Biochemist: What are the two sequences?

Structural biologist: The target is the transcription antitermination protein NusB: MAEMKKTIDNKPAPKGEKKANRRGAARLAAVQALYQMDVGGAGLNDIFAEFESHWLGNEVEGDQYLPAEQAFFQDVVSGVVRDQAKLDPLIDVALAKGWPLARIDAILRAVMRAGAYELEHRKDVPARVVVSEYVDVANAFVEGEETGMVNAVLDQIARQFRADEFSRG

The starting binder is a 67-residue minibinder: MARELARTIIRWFLRRFGPESLDDEEDFEEALKLFRLVMSASGGTSPEEVKELFREYFEELRELYRR

Predicted complex (target, then binder):
């Protein structure tokens, strides 16, 4: 009888899993926007205007359900643009000899920039999780060994910004 | 143009949600909201186009995935 009660209960999706999926999509969106700015020449204002227009449409009430993810997207994109002169040297050093940042795939460059920004500026998520999430984003766009490069670069940057998380073990 | 991005996003979603989790109407609506979030970041795709791309690709891939 206890088993039938558990089977009958209509349990909603775990709150943490839904929140993680929403944040993952926001990371994917931030990377896509940074890529478009890098290769397509779109400006920050153009990106944010287009983004905002989708949330002011006829289904506005449902779309307003993601205000934290919209804020996260805007923070990461604007933050990378603001901080790129500081972030790019860190990425370049982590890329190892013979691999300049300008030579890697532009989408992977966007992933590394977004990941580096989040590792420095948003410490609400453990560094290992941030690295894993950006590797997952990279996997959406490319296959094979290039995602290992993302993992190695972001792991090194994580150890620099968040040494305390790694000294414990 | 927008179709290539839509295919990429949907593959990512199928990995994270799994085909069984998308049988629930609430999870399906959640996936649509997240798809709209990512597509709106790329520019040049209207809200109407986003809905059409989601319907066209997601349902088609979901059927293949369920077989």
């Amino acid at each position: 009888m206890a088993e039938m009660k558990k089977t009958i209960d209509n349990k909603p999706a775990p709150k943490g899993e839904k929140k993680a999926n929403r944040r993952g999509a926001a990371r994917l969106a931030a990377v896509q926007a940074l890529y478009q700015m890098d290769v397509g020449g779109a400006g920050l204002n153009d990106i944010f205007a287009e983004f905002e227009s989708h949330w002011l449409g006829n289904e506005v009430e449902g779309d307003q359900y993601l205000p934290a993810e919209q804020a996260f997207f805007q923070d990461v994109v604007s933050g990378v643009v603001r901080d790129q002169a500081k972030l790019d040297p860190l990425i370049d050093v982590a890329l190892a000899k013979g691999w300049p940042l300008a030579r890697i795939d532009a989408i992977l460059r966007a992933v590394m920039r977004a990941g580096a920004y989040e590792l420095e500026h948003r410490k609400d998520v453990p560094a290992r999780v941030v690295v894993s999430e950006y590797v997952d984003v990279a996997n959406a766009f490319v296959e094979g060994e290039e995602t290992g490069m993302v993992n190695a670069v972001l792991d090194q940057i994580a150890r620099q910004f968040r040494a305390d998380e790694f000294s414990r073990g | 143009m927008a179709r290539e991005l839509a295919r990429t996003i949907i593959r990512w979603f199928l990995r994270r949600f799994g085909p069984e989790s998308l049988d629930d109407e609430e999870d399906f609506e959640e996936a649509l909201k997240l798809f709209r979030l990512v597509m709106s970041a790329s520019g040049g795709t209207s809200p109407e186009e986003v809905k059409e791309l989601f319907r066209e690709y997601f349902e088609e891939l979901r059927e293949l995935y369920r077989r």

All the structures and binding effects here are computed, and none is measured.

Biochemist: Where does the binder sit?

Structural biologist: On a mostly helical surface. The target's Gly24, Ala25, Leu28 and Ala29 form a nonpolar floor, with Ala140 and Phe141 to one side and Phe51, His54, Trp55 and Phe73 to the other. The binder's first and third helices cover it, while its Arg15 and Arg16 form salt bridges with the target's Asp136, Arg16 also reaching Glu133.

Biochemist: What does changing the binder's Leu5 to Ile do?

Structural biologist: It is predicted to be strongly deleterious. Leu5, in the first helix, rests against the target's Gln32 and Phe141, whereas the mutant cannot be placed reliably. Isoleucine is equally hydrophobic but branches nearer the backbone, so shape probably matters here.

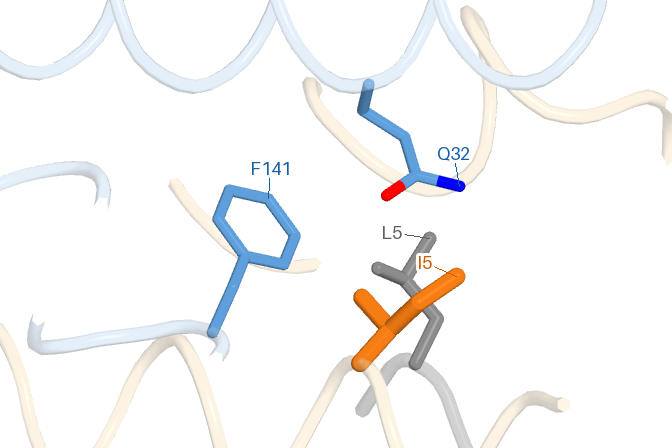
Leu5 to Ile beside the target's Gln32 and Phe141, with the old side chain gray, the new one orange and target residues blue. Here and below, any dashes link polar atoms that lie close in one sampled model; the text follows the consensus of the predictions, so the two can differ.

Biochemist: What about Arg16 to His, Phe17 to Leu and Leu34 to Trp?

Structural biologist: This mutant is predicted to bind far more weakly, and has no dependable bound structure. Histidine is short and mostly uncharged, a poor stand-in for Arg16's salt bridges. Phe17 touches the target's Asn21, and Leu34, in the third helix, fits against its Asn21, Arg22 and Ala25, where tryptophan may be too big. The three effects cannot be separated.

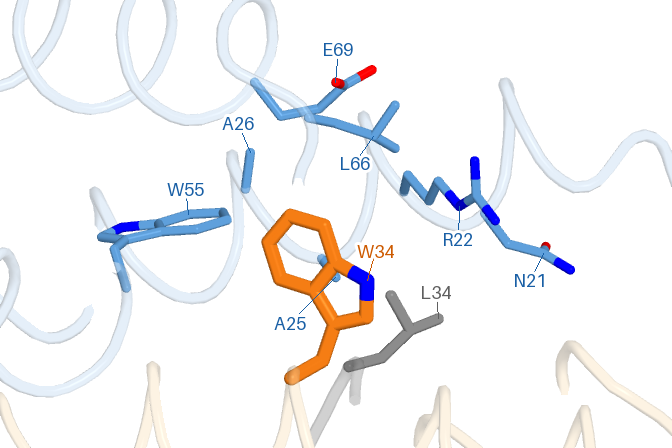
Leu34 to Trp near the target's Asn21, Arg22 and Ala25.

Biochemist: And Thr8 to Ser, Leu34 to Phe and Leu37 to Phe?

Structural biologist: Together they are expected to reduce affinity. Thr8 lies against the target's Ala140 and Phe141, but serine, lacking the methyl group, only grazes Ala140. Phe34 keeps just Ala25 of leucine's partners. Phe37 retains the target's Phe51 but trades Ala25, Ala26 and Trp55 for Ala29 and Phe73. The rings seem to rearrange the packing without improving it.

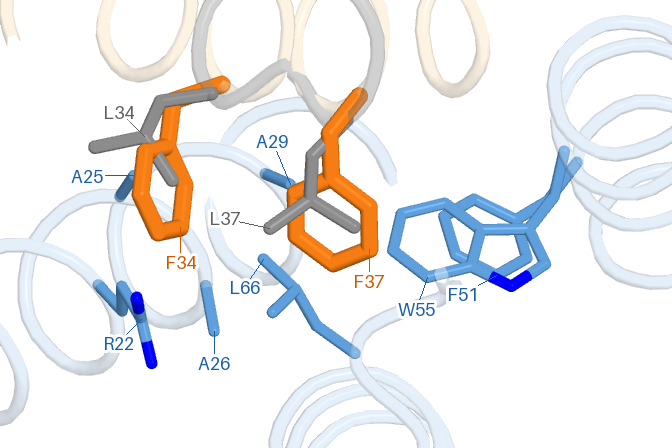
Leu37 to Phe and Leu34 to Phe among the target's Arg22, Ala25, Ala26, Ala29, Phe51 and Trp55.

Biochemist: Phe17 to Ser, Val38 to Tyr and Ser42 to Asn?

Structural biologist: By the model, that mutant is much less likely to bind, and its position is uncertain. Val38 sits directly on the target's Ala25, Leu28 and Ala29, probably with little room for tyrosine. The other substitutions alter residues touching the target's Asn21 and Gln32, so they may contribute.

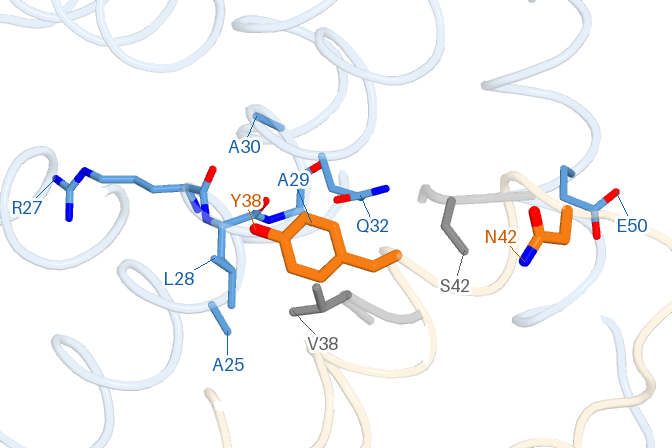
Val38 to Tyr and Ser42 to Asn, laid onto the earlier design's pose, near the target's Ala25, Leu28, Ala29 and Gln32.

Biochemist: How about Leu34 to Tyr with Ser42 to Thr?

Structural biologist: The pair is expected to hurt badly. No trustworthy complex emerges. Tyrosine puts another ring where leucine meets the target's Asn21, Arg22 and Ala25, and threonine adds a branch beside its Gln32. Either could crowd the interface.

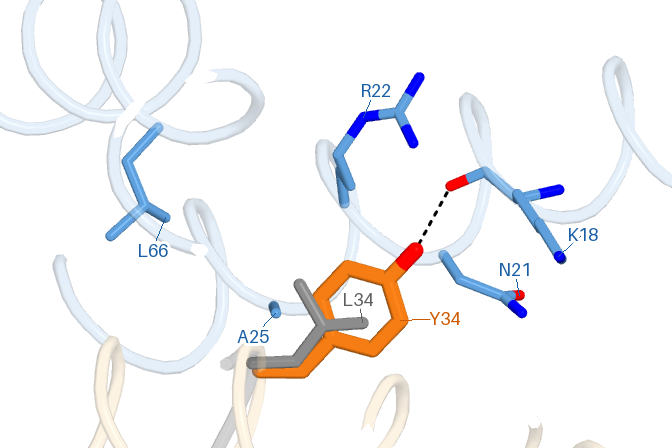
Leu34 to Tyr beside the target's Asn21, Arg22 and Ala25.

Biochemist: Asp27 to Phe alone?

Structural biologist: It is predicted to be highly deleterious. Asp27, in the third helix, only brushes the target's Ala13, yet the mutant has no convincing placement. So faint a contact does not explain the result.

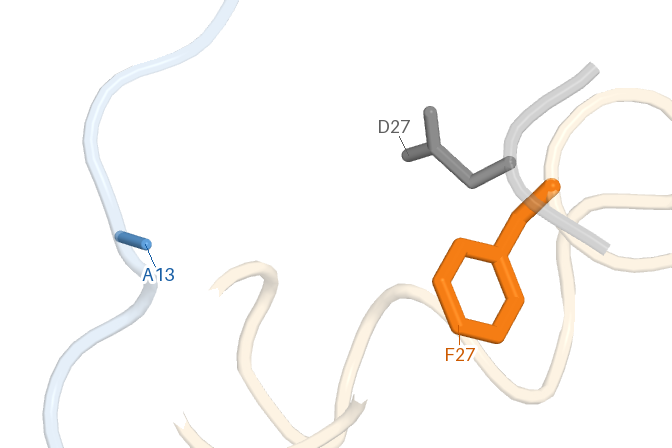
Asp27 to Phe with the target's Ala13.

Biochemist: What of Phe17 to Glu, Leu34 to Ile and Ala41 to Gly?

Structural biologist: A large drop in affinity is expected. The binder shifts, and its new glutamate hydrogen-bonds to the target's Asn21 but approaches a like charge, the target's own Glu17. Ile34 keeps only Ala25 as a partner. Gly41 loses alanine's contacts with the target's Ala29 and Phe73, and glycine also tends to loosen helices. A new salt bridge from the binder's Arg11 to the target's Glu143 apparently cannot compensate.

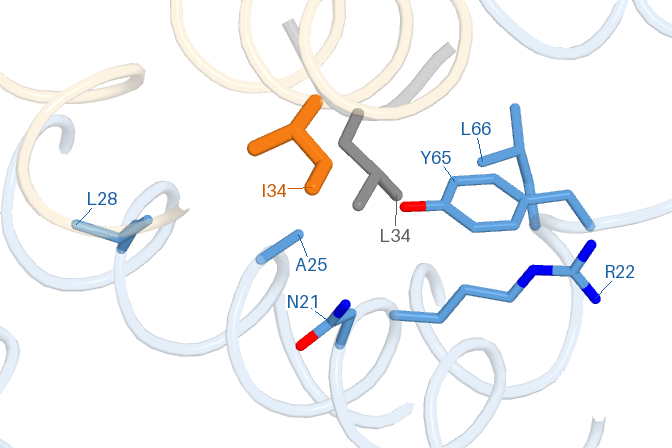
Leu34 to Ile near the target's Asn21, Arg22 and Ala25.

Biochemist: Trp12 to Phe with Glu29 to Lys?

Structural biologist: This mutant is predicted to bind more tightly, and becomes the best design so far. Trp12, in the first helix, covers the target's Gly24, Ala25, Leu28 and Ala140 and hydrogen-bonds to Asp136. Phenylalanine gives up that bond and Ala25, but lies against Asp136 and Val137, so the smaller ring may seat better. Position 29 has no consistent target contact before or after, although its charge reversal could still matter. Neither substitution can take sole credit.

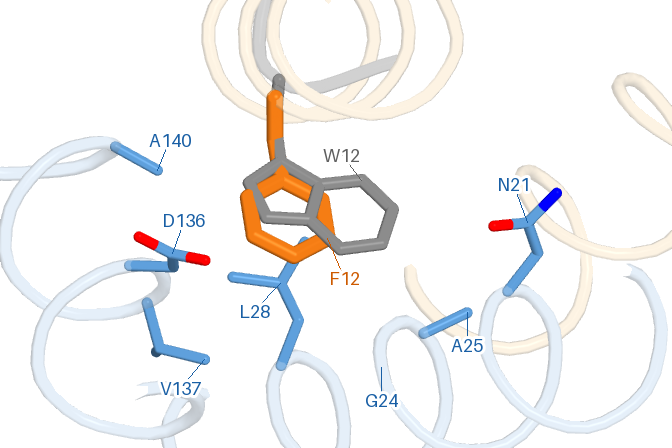
Trp12 to Phe among the target's Gly24, Ala25, Leu28, Asp136, Val137 and Ala140.

Biochemist: On that background, Ala41 to Arg and Pro47 to Ala?

Structural biologist: They are expected to hurt severely, leaving the binding mode unresolved. Ala41 tucks against the target's Ala29 and Phe73, an unlikely home for a long, charged chain. Pro47, in the fourth helix, leans on the target's His54, and losing its ring may also cost something.

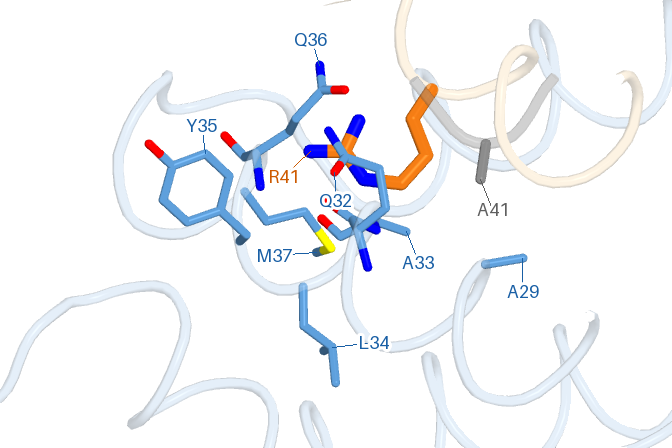
Ala41 to Arg, laid onto the earlier design's pose, near the target's Ala29, Gln32, Ala33 and Gln36.

Biochemist: What does Phe13 to Leu do?

Structural biologist: It is predicted to be beneficial, making this the best design so far. Phe13, in the first helix, touches the target's Ala25, whereas leucine has no lasting target contact. The binder's Phe12 also loses its contacts with the target's Asp136 and Val137. The contacts do not explain the gain, which might come from packing within the binder.

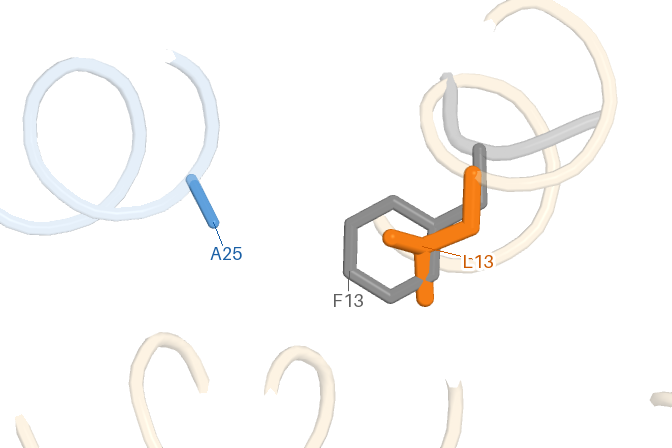
Phe13 to Leu beside the target's Ala25.

Biochemist: Val38 to Met and Ser46 to Asp?

Structural biologist: The model makes this mutant less likely to bind. Met38 keeps the target's Ala25 and Leu28 but loses Ala29, and the binder's neighboring Leu37 loses the target's Ala26. Loop position 46 only skims the target's His54 either way. Compact valine probably fits the floor better, though the aspartate's effect is not isolated.

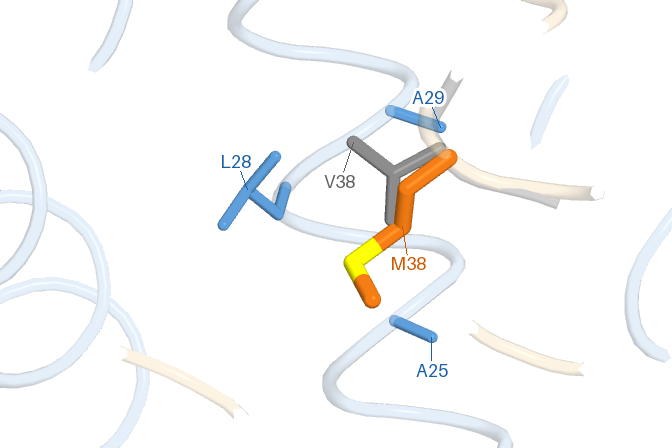
Val38 to Met over the target's Ala25, Leu28 and Ala29.

Biochemist: And Leu5 to Glu with Phe12 to Leu?

Structural biologist: Much weaker binding is predicted. Glu5 hardly reaches the target's Gln32, which leucine rests against. Leu12 keeps the target's Leu28 but loses Gly24 and Ala140. Both substitutions thin the first helix's packing, which plausibly explains the loss.

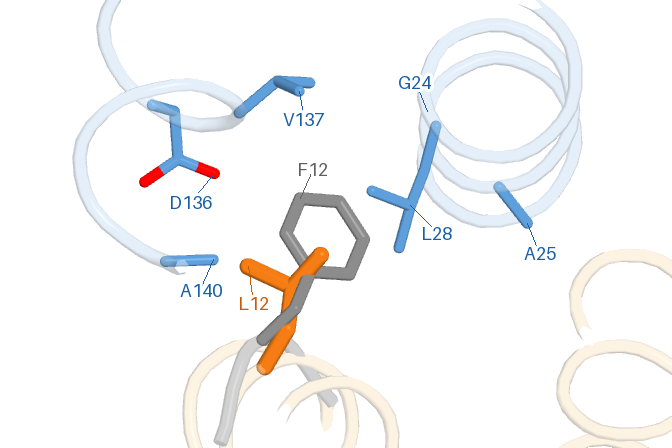
Phe12 to Leu near the target's Gly24, Leu28 and Ala140.

Biochemist: Phe12 to Arg with Thr45 to Asn?

Structural biologist: That combination is predicted to be very deleterious, with no reliable docking. Arginine brings a charge to the nonpolar patch formed by the target's Gly24, Leu28 and Ala140. Thr45, in a loop, bonds to the target's His54 through its backbone, which asparagine could do in principle. I suspect the arginine more, but cannot separate them.

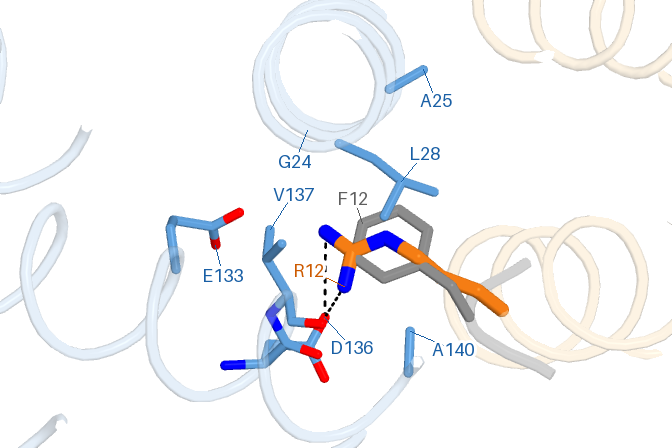
Phe12 to Arg among the target's Gly24, Leu28, Glu133, Asp136 and Ala140.

Biochemist: What about Phe12 to Tyr?

Structural biologist: It is predicted to be neutral, so phenylalanine stays. Tyrosine keeps the ring's contacts, adds the target's Asp136 and Val137, and hydrogen-bonds to the Gly24 backbone. Meanwhile the binder's Arg16 loses its salt bridge to Asp136 and gains a hydrogen bond to the target's Asn21. The gains and losses may cancel.

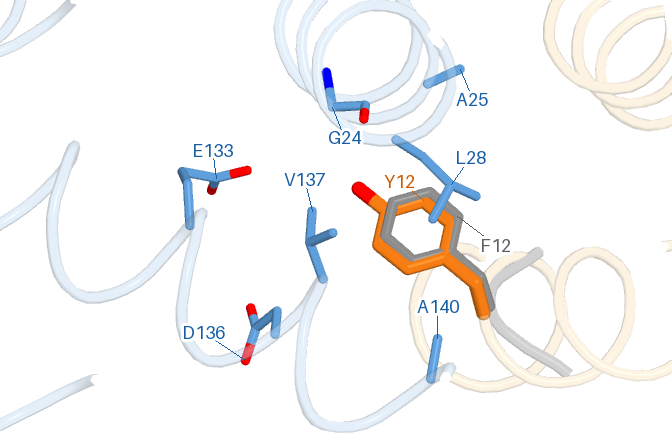
Phe12 to Tyr with the target's Gly24, Leu28, Asp136, Val137 and Ala140.

Biochemist: Phe17 to Tyr, Arg36 to Leu and Pro47 to Glu?

Structural biologist: These are expected to reduce affinity sharply. Tyr17 meets the target's Asn21 more fully than phenylalanine does, position 36 only grazes its Trp55 either way, and Glu47 moves from its His54 to Trp55. Losing proline's fit and making the binder more negative could both matter, but the contacts hardly account for so large a loss.

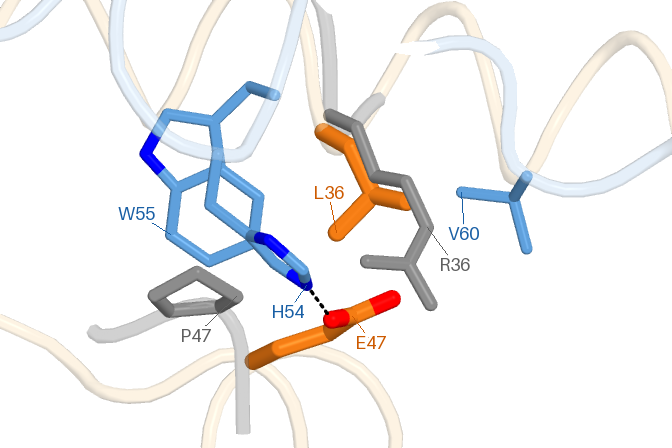
Pro47 to Glu and Arg36 to Leu near the target's His54, Trp55 and Val60.

Biochemist: Phe12 to Gly with Asp27 to His?

Structural biologist: This mutant is far less likely to bind, by the model, which finds no credible arrangement. Glycine removes the ring covering the target's Gly24, Leu28 and Ala140 and may destabilize the helix. Asp27 has no regular target contact, but replacing it with phenylalanine is damaging alone, so histidine may share the blame.

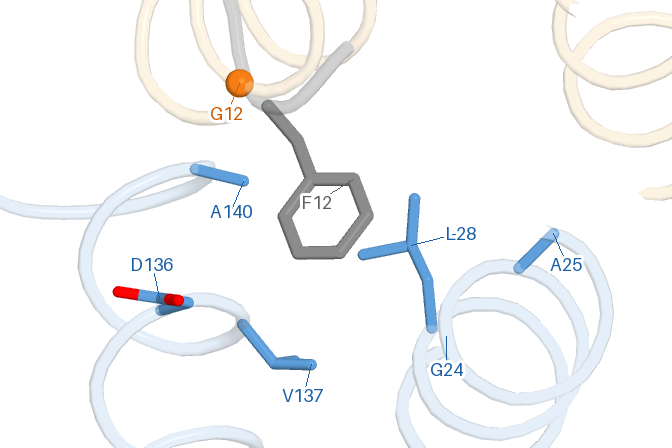
Phe12 to Gly beside the target's Gly24, Leu28 and Ala140.

Biochemist: Phe17 to Ala, Lys33 to Ala and Ser40 to Ala?

Structural biologist: They are expected to enhance affinity, giving the best design so far. Lys33, in the third helix, lies near the target's positively charged Arg22. Alanine removes that likely repulsion and still touches the target's Gln64 and Leu66, though a hydrogen bond to Gln64 goes. Ala40 keeps serine's contacts with the target's Phe51 and His54, and position 17 remains marginal beside its Asn21. Alanine also favors helices, but the individual contributions are unknown.

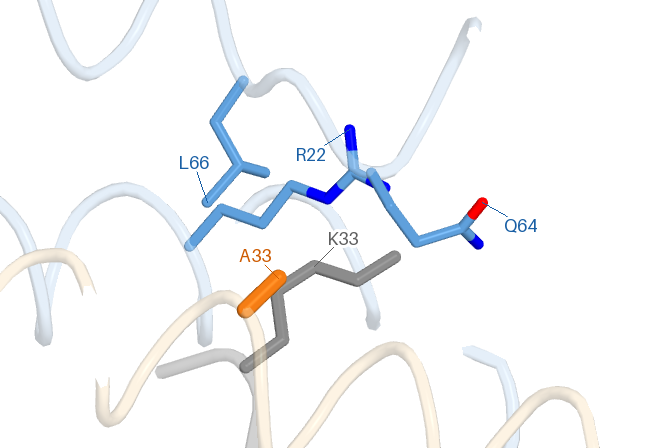
Lys33 to Ala near the target's Arg22, Gln64 and Leu66.

Biochemist: Which design is best overall?

Structural biologist: That one, which carries Trp12 to Phe, Phe13 to Leu, Phe17 to Ala, Glu29 to Lys, Lys33 to Ala and Ser40 to Ala. Its interface is modelled with confidence, and it is predicted to bind far more tightly than the start. Its sequence is: MARELARTIIRFLLRRAGPESLDDEEDFKEALALFRLVMAASGGTSPEEVKELFREYFEELRELYRR

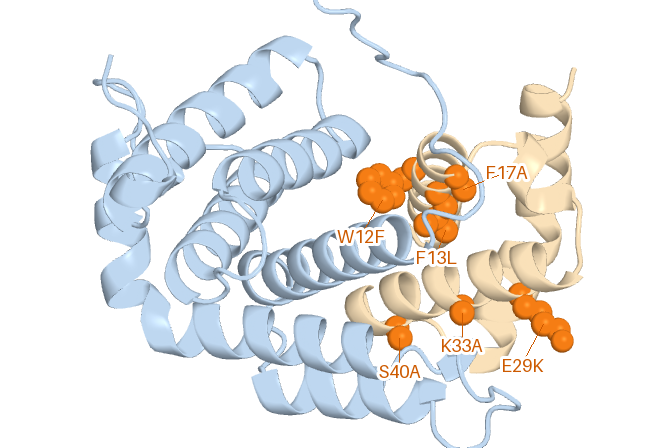
The whole final complex, with the target pale blue, the binder pale orange and side chains that differ from the start as orange spheres.

Biochemist: So what does this target want from a binder?

Structural biologist: The predictions favor closely fitted nonpolar side chains with polar contacts around them. The first helix wants a phenylalanine or tyrosine ring at 12, over the target's Gly24 and Leu28, and does best with Leu5 and Leu13. Its Thr8 meets the target's Ala140 and Phe141, while Arg15 and Arg16 pair with the acidic patch at Glu133 and Asp136.

In the third helix, the predictions favor Leu34, Leu37 and Val38 around the target's Ala25, and alanines at 40 and 41 against its Phe51. Near the target's Arg22, the binder's Glu30 supplies an opposite charge and Ala33 avoids a like one. Beyond that helix, the backbone of Gly44 and Thr45 bonds to the target's Glu50 and His54, with Pro47 resting on His54.

The things to avoid are bulky residues at 34, 37, 38 and 41, losing the ring at 12, and replacing Pro47, although those warnings rest on combined substitutions. Isoleucine at 5 and phenylalanine at 27 are each predicted to be strongly deleterious alone.